# Reading mutations in a minibinder against a TNase-like protein

The target is a TNase-like domain-containing protein from Alphaproteobacteria.

Target sequence: MFSSLILLAAASQCVAYVHDGDTLKRCDGQRLRLALIDAPEVAGSPSCQPRKRTTHWCDNAKGQAAKAALQRFMASGPVTIKYIGQQDFYGRPLVKVIVDGKDAGDYLIARGLARRWAR

Starting binder sequence: DEELLETLSPEQRADVEEWAANVLKHVQEDPSKLPIILEDMMNEPDAVYMFIVLQKNPEFRRVVERYKNDDIVQEFLEDFEEEKAWLRRQQ

In silico complex, binder last:
């Protein structure tokens, strides 16, 4: 019982990788969504297919840049993940990512690599 | 429609099943949220697969039928059929 709780707590603080400019994955496999921002989708994503409605922000160069920028930001120091207590409809926790007192979302928006979530 | 789910990697299939289960929970808690949930889902890359999974549940199908005259629900259902047809042509 206690061993399982300790393992879950450790996994919840460990980020395995940056999926894209607004999505992370914890070491236990749980996806996290950066709160209140939207990053551009890369070309070849299912949501950016030619026949789809074009409501998605599809920009391969900016999408790749946003992913890389988030990776660099998180590598610049110790990462604090702050859970804001909400989830999206798919169960992904909404979070803020903080490094050295700076918010990753603000960092990306300042560089034109993300935009505020309109809804 | 099961054949489309079989094209997913095991990891992607597990994600889709989990996401669909969370959507189902929201619809069970408040069926009137179906239109806004489907509107949100239209923008998700895996929407077609999530909806295939959701439609396996009879309670979910009853909620969809209840809201079938809602403009957003109709738009989603049309997009869903188009995306399925497109995916089948890619096989």
């Amino acid at each position: 019982m206690f061993s399982s709780l300790i393992l879950l707590a450790a996994a919840s603080q460990c980020v395995a990788y940056v999926h894209d400019g607004d999505t992370l994955k914890r070491c236990d496999g749980q996806r996290l969504r950066l709160a209140l921002i939207d990053a551009p989708e890369v070309a070849g994503s299912p949501s950016c297919q030619p026949r789809k409605r074009t409501t998605h922000w599809c920009d391969n160069a900016k999408g790749q840049a946003a992913k890389a920028a988030l990776q660099r930001f998180m590598a610049s120091g110790p990462v604090t993940i702050k859970y804001i207590g909400q989830q999206d409809f798919y169960g992904r926790p909404l979070v803020k990512v903080i490094v050295d007192g700076k918010d990753a979302g603000d960092y990306l928006i300042a560089r034109g690599l993300a935009r505020r979530w309109a809804r | 429609d099961e054949e489309l789910l079989e094209t997913l990697s095991p990891e992607q299939r597990a994600d889709v099943e989990e996401w669909a289960a969370n959507v189902l929970k929201h619809v069970q808690e408040d069926p009137s949220k179906l239109p806004i949930i489907l509107e949100d889902m239209m923008n998700e890359p895996d929407a077609v697969y999530m909806f295939i999974v959701l439609q396996k549940n009879p309670e979910f199908r009853r909620v969809v039928e209840r809201y079938k005259n809602d403009d957003i629900v109709q738009e989603f259902l049309e997009d869903f059929e188009e995306e399925k047809a497109w995916l089948r042509r890619q096989q």

All structures and binding effects here are computed predictions, not experimental measurements.

## 1. D40K

Problem: Binder D40, in helix 3, rests against target F89 and hydrogen-bonds to target Y90. How would D40K change the interaction?

Solution: It is predicted to weaken it greatly, and no reliable bound arrangement emerges. Lysine is longer, positive and unable to accept a hydrogen bond, so it probably cannot replace aspartate beside the tyrosine. The starting sequence remains the working design.

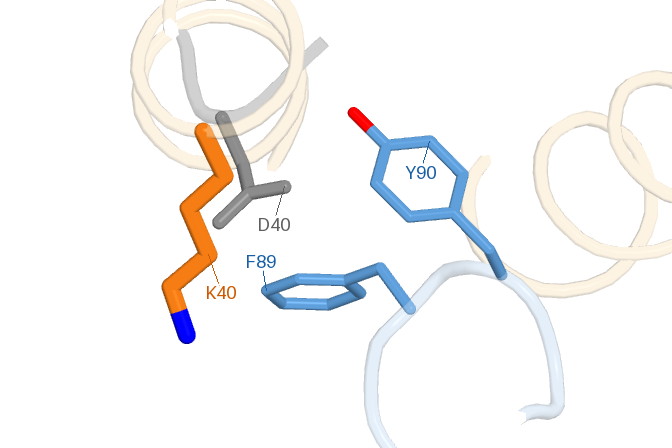
D40K beside target F89 and Y90, with the old side chain gray, the new one orange and target residues blue. Here and below, any dashes link polar atoms that lie close in one sampled model; a bond that most other predictions lack is treated as absent in the text.

## 2. E11Y and R89W

Problem: Binder E11 (helix 2) forms a salt bridge with target K25, while binder R89 (helix 6) sits near the similarly charged target R51. Claim: the E11Y/R89W variant and the working design bind about equally. True or false?

Solution: True, as predicted, and neither mutation is kept. Neither aromatic ring makes a lasting target contact. Losing an attraction may offset relieving a repulsion, or both may matter little.

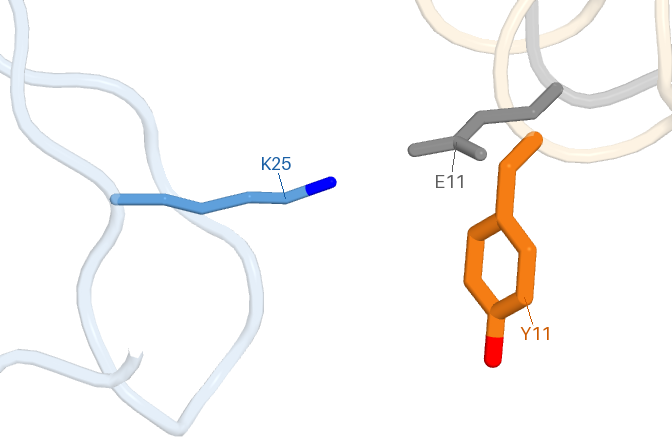
E11Y with target K25.

## 3. D40V

Problem: Binder D40 contacts target F89 and Y90. Tell me if D40V compromises binding.

Solution: Yes, predicted binding is severely compromised, with no dependable placement on the target, so D40 stays. Valine, like lysine, cannot accept a side-chain hydrogen bond from target Y90, which suggests that hydrophobic contact alone is insufficient here.

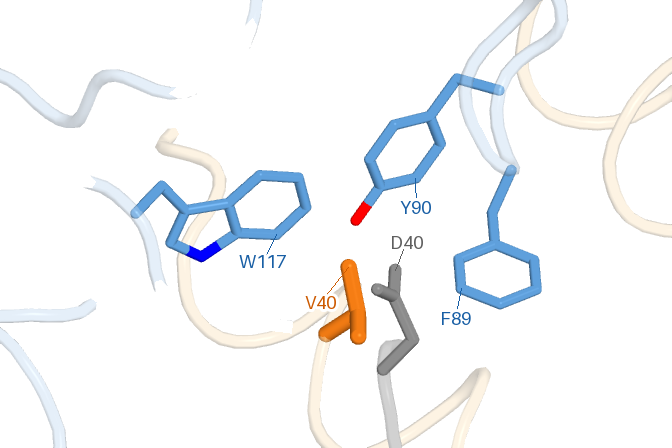
D40V among target F89, Y90 and W117.

## 4. N22Y and W86N

Problem: Binder N22 (helix 2) lies against target Y90 and hydrogen-bonds to its backbone. Binder W86 (helix 6) leans on target Q49 and R51. Is N22Y/W86N expected to enhance or reduce affinity?

Solution: It is expected to reduce it sharply and is dropped. The complex cannot be modelled with confidence. Tyrosine may crowd a close polar contact, while asparagine gives up tryptophan's broad surface; either could be responsible.

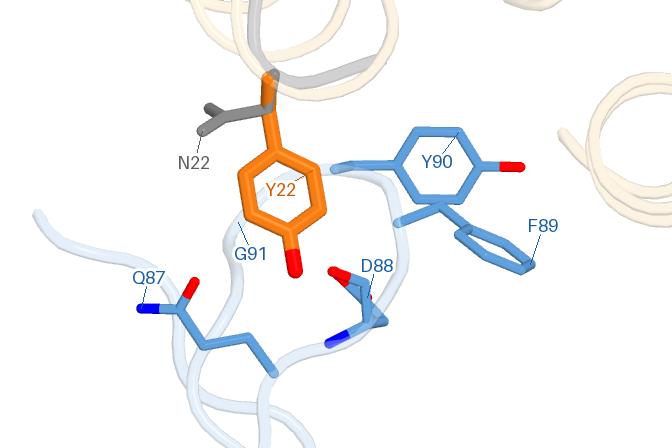
N22Y overlaid on the working design's pose, near target D88, F89, Y90 and G91.

## 5. N22D and E82R

Problem: Binder N22 bonds to the backbone of target Y90, and binder E82 (helix 6) only grazes target R51. Is the N22D/E82R variant worth pursuing for binding?

Solution: No, it is predicted to bind far worse, and its position on the target is uncertain. Aspartate lacks asparagine's hydrogen-bond donor, and arginine may repel target R51, but their effects cannot be separated.

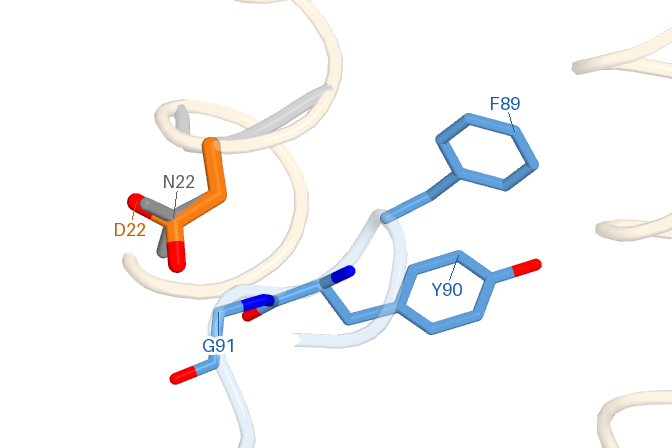
N22D overlaid on the working design's pose, near target F89, Y90 and G91.

## 6. D79F

Problem: Binder D79, in helix 6, makes only slight contact with target R53. Is complex formation favored or disfavored by D79F?

Solution: Favored, in the prediction, and this variant becomes the working design. Binder F79 settles against target S47, although binder P45 loses its contact with target P46. The ring probably covers surface that the short, charged aspartate leaves unused.

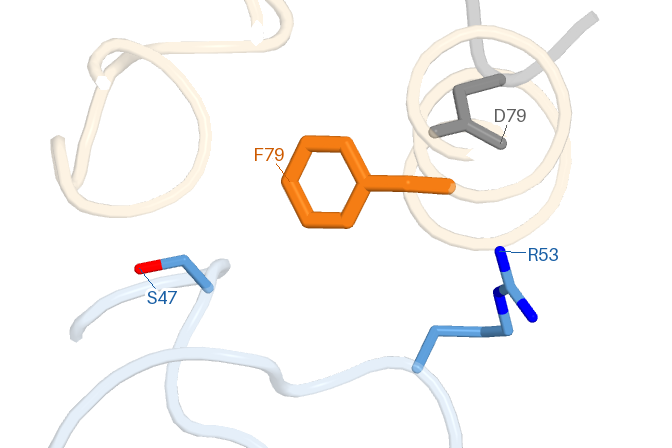
D79F with target S47 and R53.

## 7. E83H

Problem: Binder E83, in helix 6, forms a salt bridge with target R51. How would E83H change the interaction?

Solution: It likely wouldn't change predicted binding, and it is not carried forward. Histidine gives up the salt bridge and merely brushes target P46 and S47, suggesting that this charge pair adds little overall.

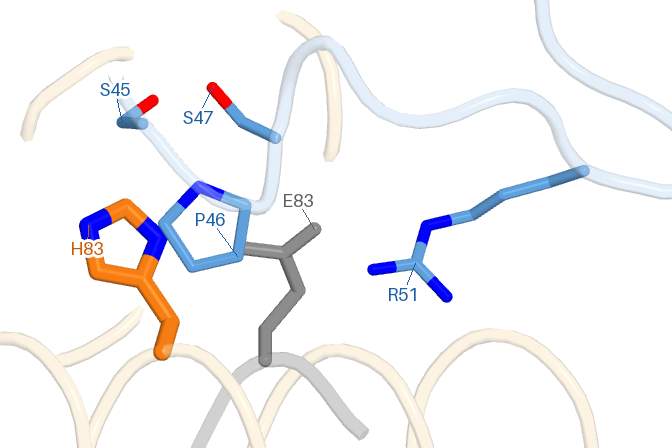
E83H near target S45, P46, S47 and R51.

## 8. V23Y and I37V

Problem: Binder V23 (helix 2) touches target Y90, and binder I37 (helix 3) touches target F89. Claim: the V23Y/I37V variant and the working design bind about equally. True or false?

Solution: False; predicted binding is far worse, with no convincing complex, and both mutations are discarded. The fit around the target's rings may be too exact for extra bulk at binder position 23, a smaller side chain at 37, or both.

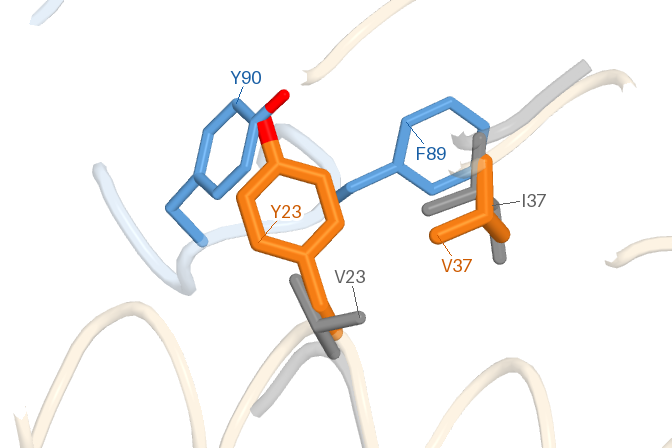
V23Y and I37V overlaid on the working design's pose, beside target F89 and Y90.

## 9. D15Q and E83G

Problem: Binder D15 (helix 2) and E83 form salt bridges with target R31 and R51, respectively. Tell me if D15Q/E83G compromises binding.

Solution: It doesn't; it strengthens predicted binding, and both mutations join the working design. Binder Q15 only skims target R31, and binder G83 scarcely reaches target P46 and Q49. Elsewhere, binder E39 and V48 gain contacts with target T54 and P46, respectively, and binder E75 hydrogen-bonds to the backbone of target K52. The pair may let the binder settle differently, though neither mutation can be credited alone.

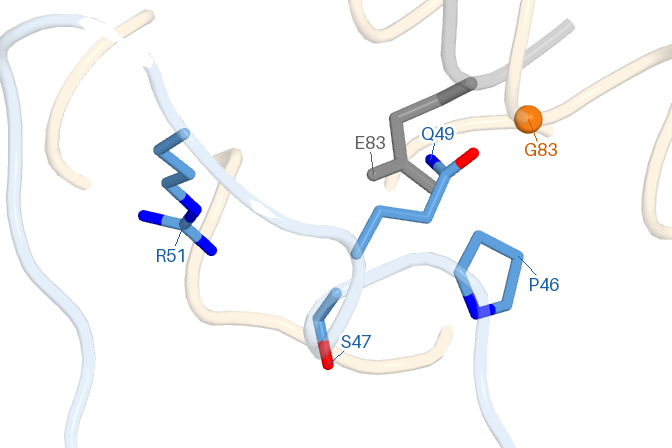
E83G near target P46, S47, Q49 and R51.

## 10. E39D and D71N

Problem: Binder E39 (helix 3) rests on target T54, while binder D71 (helix 6) lies against target R53 in a salt bridge. Is E39D/D71N expected to enhance or reduce affinity?

Solution: It is expected to enhance it, and the working design takes both mutations. Binder N71 has no stable target contact, but binder D39 and E75 now form salt bridges with target R53, with E75 giving up its bonds to the target backbone. Binder N43 also gains contact with target W117, and binder W86 with target Q49. Together, the mutations may give the target arginine better-placed acidic partners.

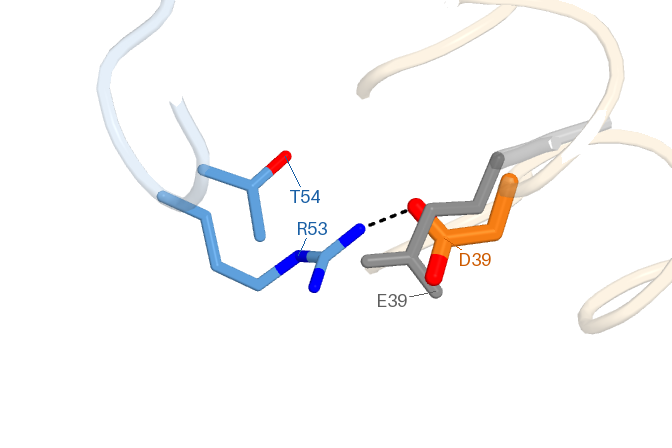
E39D with target R53 and T54.

## 11. E75Y

Problem: Binder E75, in helix 6, lies along target R53 and pairs with its charge. Is the E75Y variant worth pursuing for binding?

Solution: No, its computed binding is far worse. Tyrosine contacts target R51 and R53 and hydrogen-bonds to the latter's backbone, but the salt bridge disappears, as does the bond from binder M42's backbone to target R51. The added packing apparently cannot repay those polar losses.

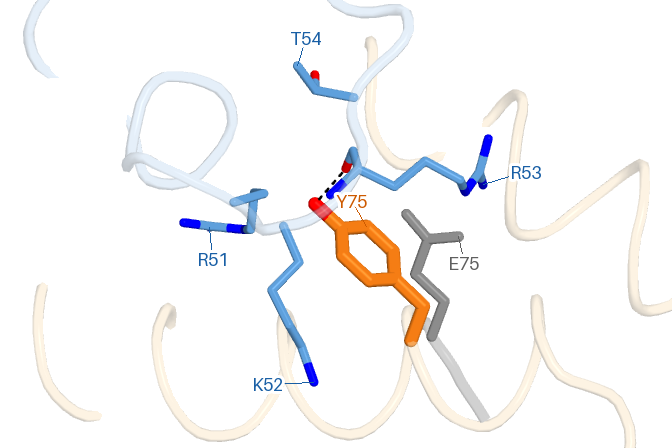
E75Y beside target R51, K52, R53 and T54.

## 12. V23I and M42Y

Problem: Binder V23 touches target Y90, and the backbone of binder M42 (helix 3) hydrogen-bonds to target S47 and R51. Is complex formation favored or disfavored by V23I/M42Y?

Solution: Strongly disfavored, as modelled, so the working design stands. Binder I23 reaches target F89 as well as Y90. Binder Y42 keeps the bond to target S47 but lies against target R51 without bonding to it. That lost bond, or crowding by either larger residue, may outweigh the new contacts.

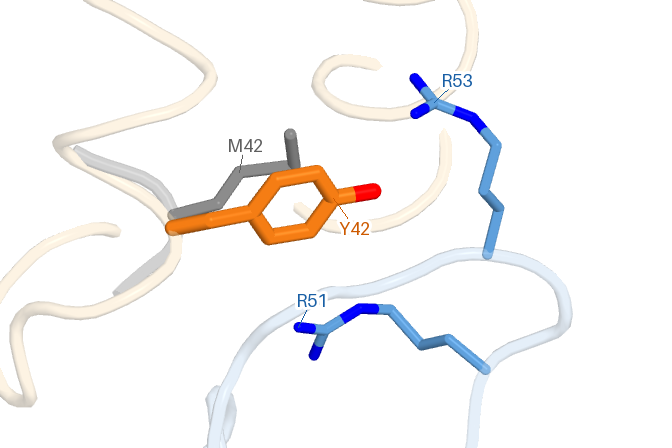
M42Y with target R51 and R53.

## 13. F79D and W86Y

Problem: Binder F79 now covers target P46 and S47, while binder W86 spans target G44, S45, P46 and Q49. How would F79D/W86Y change the interaction?

Solution: It is predicted to weaken it greatly, leaving no trustworthy bound structure, and is set aside. F79D reverses the gain of variant 6 and probably contributes. The separate effect of the smaller ring at binder position 86 is unknown.

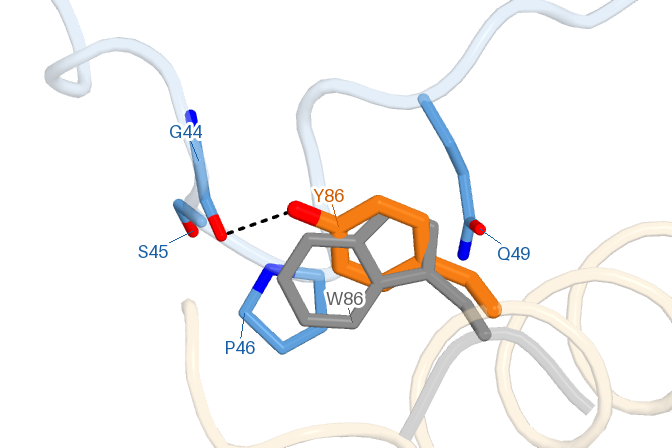
W86Y beside target G44, S45, P46 and Q49.

## 14. N22W and D40Y

Problem: Binder N22 and D40 both hydrogen-bond to target Y90. D40 also touches target F89 and now forms a salt bridge with target R119. Claim: the N22W/D40Y variant and the working design bind about equally. True or false?

Solution: False; the variant is predicted to bind far worse, finds no reliable placement and is dropped. As earlier substitutions also suggest, these positions probably need compact side chains with particular hydrogen-bonding groups.

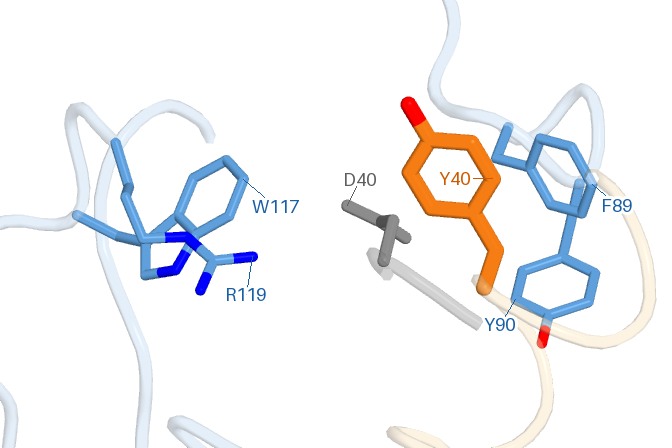
D40Y among target F89, Y90, W117 and R119.

## 15. N43F and W86S

Problem: Binder N43 (helix 3) hydrogen-bonds to target R51 and H56 and touches target W117. Binder W86 covers the patch around target P46. Tell me if N43F/W86S compromises binding.

Solution: Yes, predicted binding suffers heavily, and neither mutation is kept. Binder F43 contacts target T54, H56 and W117 without hydrogen bonds, while binder S86 makes no lasting contact. Binder M42 also loses its backbone bond to target R51. Lost polar bonds and lost aromatic cover could each contribute.

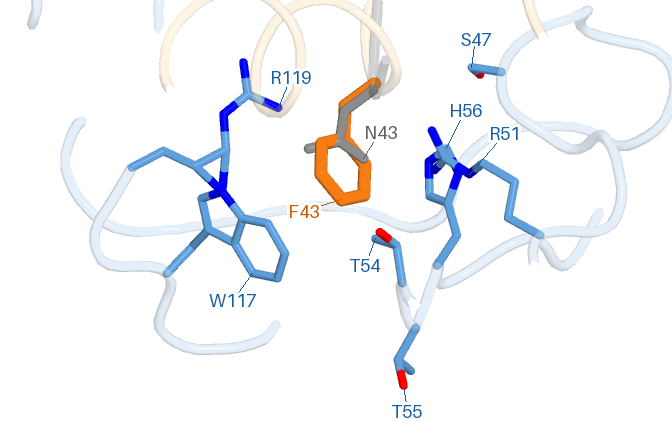
N43F near target R51, T54, H56 and W117.

## 16. D39Y and N43Q

Problem: Binder D39 pairs with the charge of target R53, and binder N43 bonds to target R51 and H56. Is D39Y/N43Q expected to enhance or reduce affinity?

Solution: It is expected to reduce it greatly, with no well-defined complex, so the working design is unchanged. Tyrosine cannot sustain the salt bridge, and glutamine's extra length may push its amide out of position.

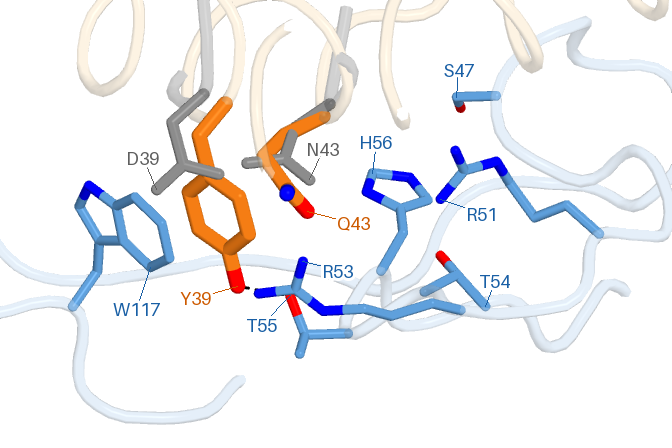
N43Q and D39Y near target R51, R53, H56 and W117.

## 17. I37E and N43S

Problem: Binder I37 sits against target F89, while binder N43 meets target R51, H56 and W117. Is the I37E/N43S variant worth pursuing for binding?

Solution: No, modelled binding is far worse and the bound arrangement is unclear. Glutamate may bury a charge against a nonpolar ring, and serine may be too short to reach asparagine's partners.

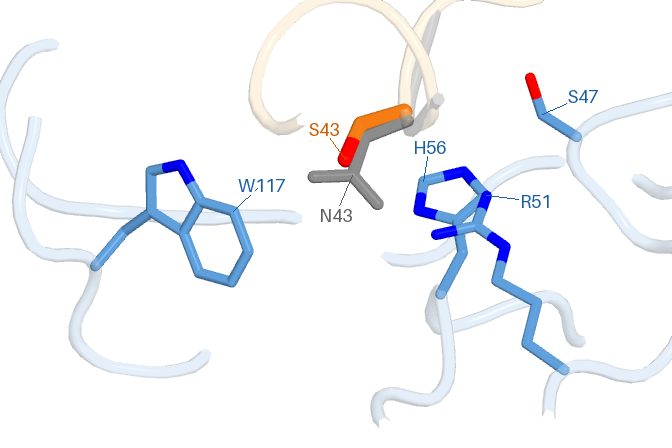
N43S overlaid on the working design's pose, near target S47, R51, H56 and W117.

## 18. V48K and E75K

Problem: Binder V48 (helix 4) touches target P46, and binder E75 forms a salt bridge with target R53. Is complex formation favored or disfavored by V48K/E75K?

Solution: Strongly disfavored in the prediction, which yields no credible complex, and the pair is discarded. Lysine could disrupt the nonpolar contact at binder position 48 or repel the target arginine from position 75.

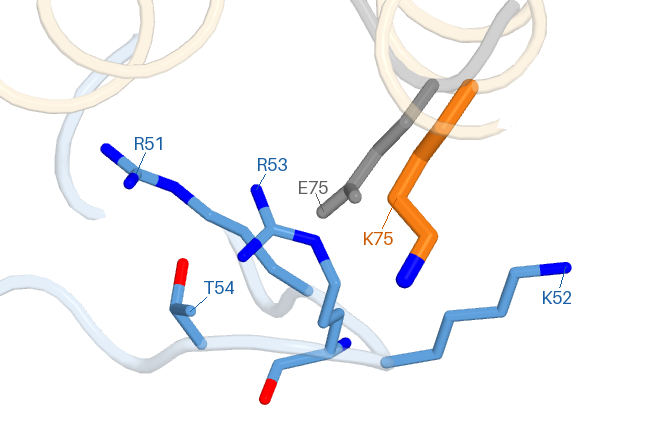
E75K overlaid on the working design's pose, beside target R51, K52, R53 and T54.

## What this target wants from a binder

The best design overall is variant 10, which carries D15Q, E39D, D71N, D79F and E83G. It is predicted to bind far better than the start, with a confidently modelled interface.

Final binder sequence: DEELLETLSPEQRAQVEEWAANVLKHVQEDPSKLPIILDDMMNEPDAVYMFIVLQKNPEFRRVVERYKNDNIVQEFLEFFEEGKAWLRRQQ

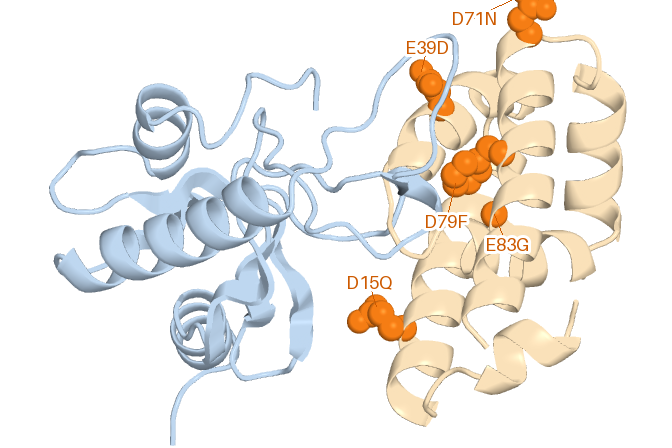
The final complex, with the target pale blue, the binder pale orange and side chains that differ from the start as orange spheres.

The predictions favor a close fit around target loop residues F89 and Y90. Binder W19, V23, H26, I37, M41 and M50 supply the packing, while compact N22 and D40 supply hydrogen bonds. The evidence is clearest for aspartate at 40, where lysine or valine alone is very costly. Nearby, binder D40 and E44 pair with target R119 and R92, respectively.

Along the target loop from R51 to H56, the predictions favor precise polar partners: acids at binder positions 39 and 75 for target R53, asparagine at binder position 43, and an intact bond from binder M42's backbone to target R51. The patch around target P46 and S47 instead suits nonpolar cover from binder V48, F79, W86 and L87, though only F79 is tested alone.

The predictions argue against replacing the central polar residues with bulky rings, adding charge at nonpolar contacts, or facing the target's arginines with positive side chains. Not every salt bridge needs preserving, however: variants lacking those of binder E11, D15, D71 or E83 hold or improve their predicted binding.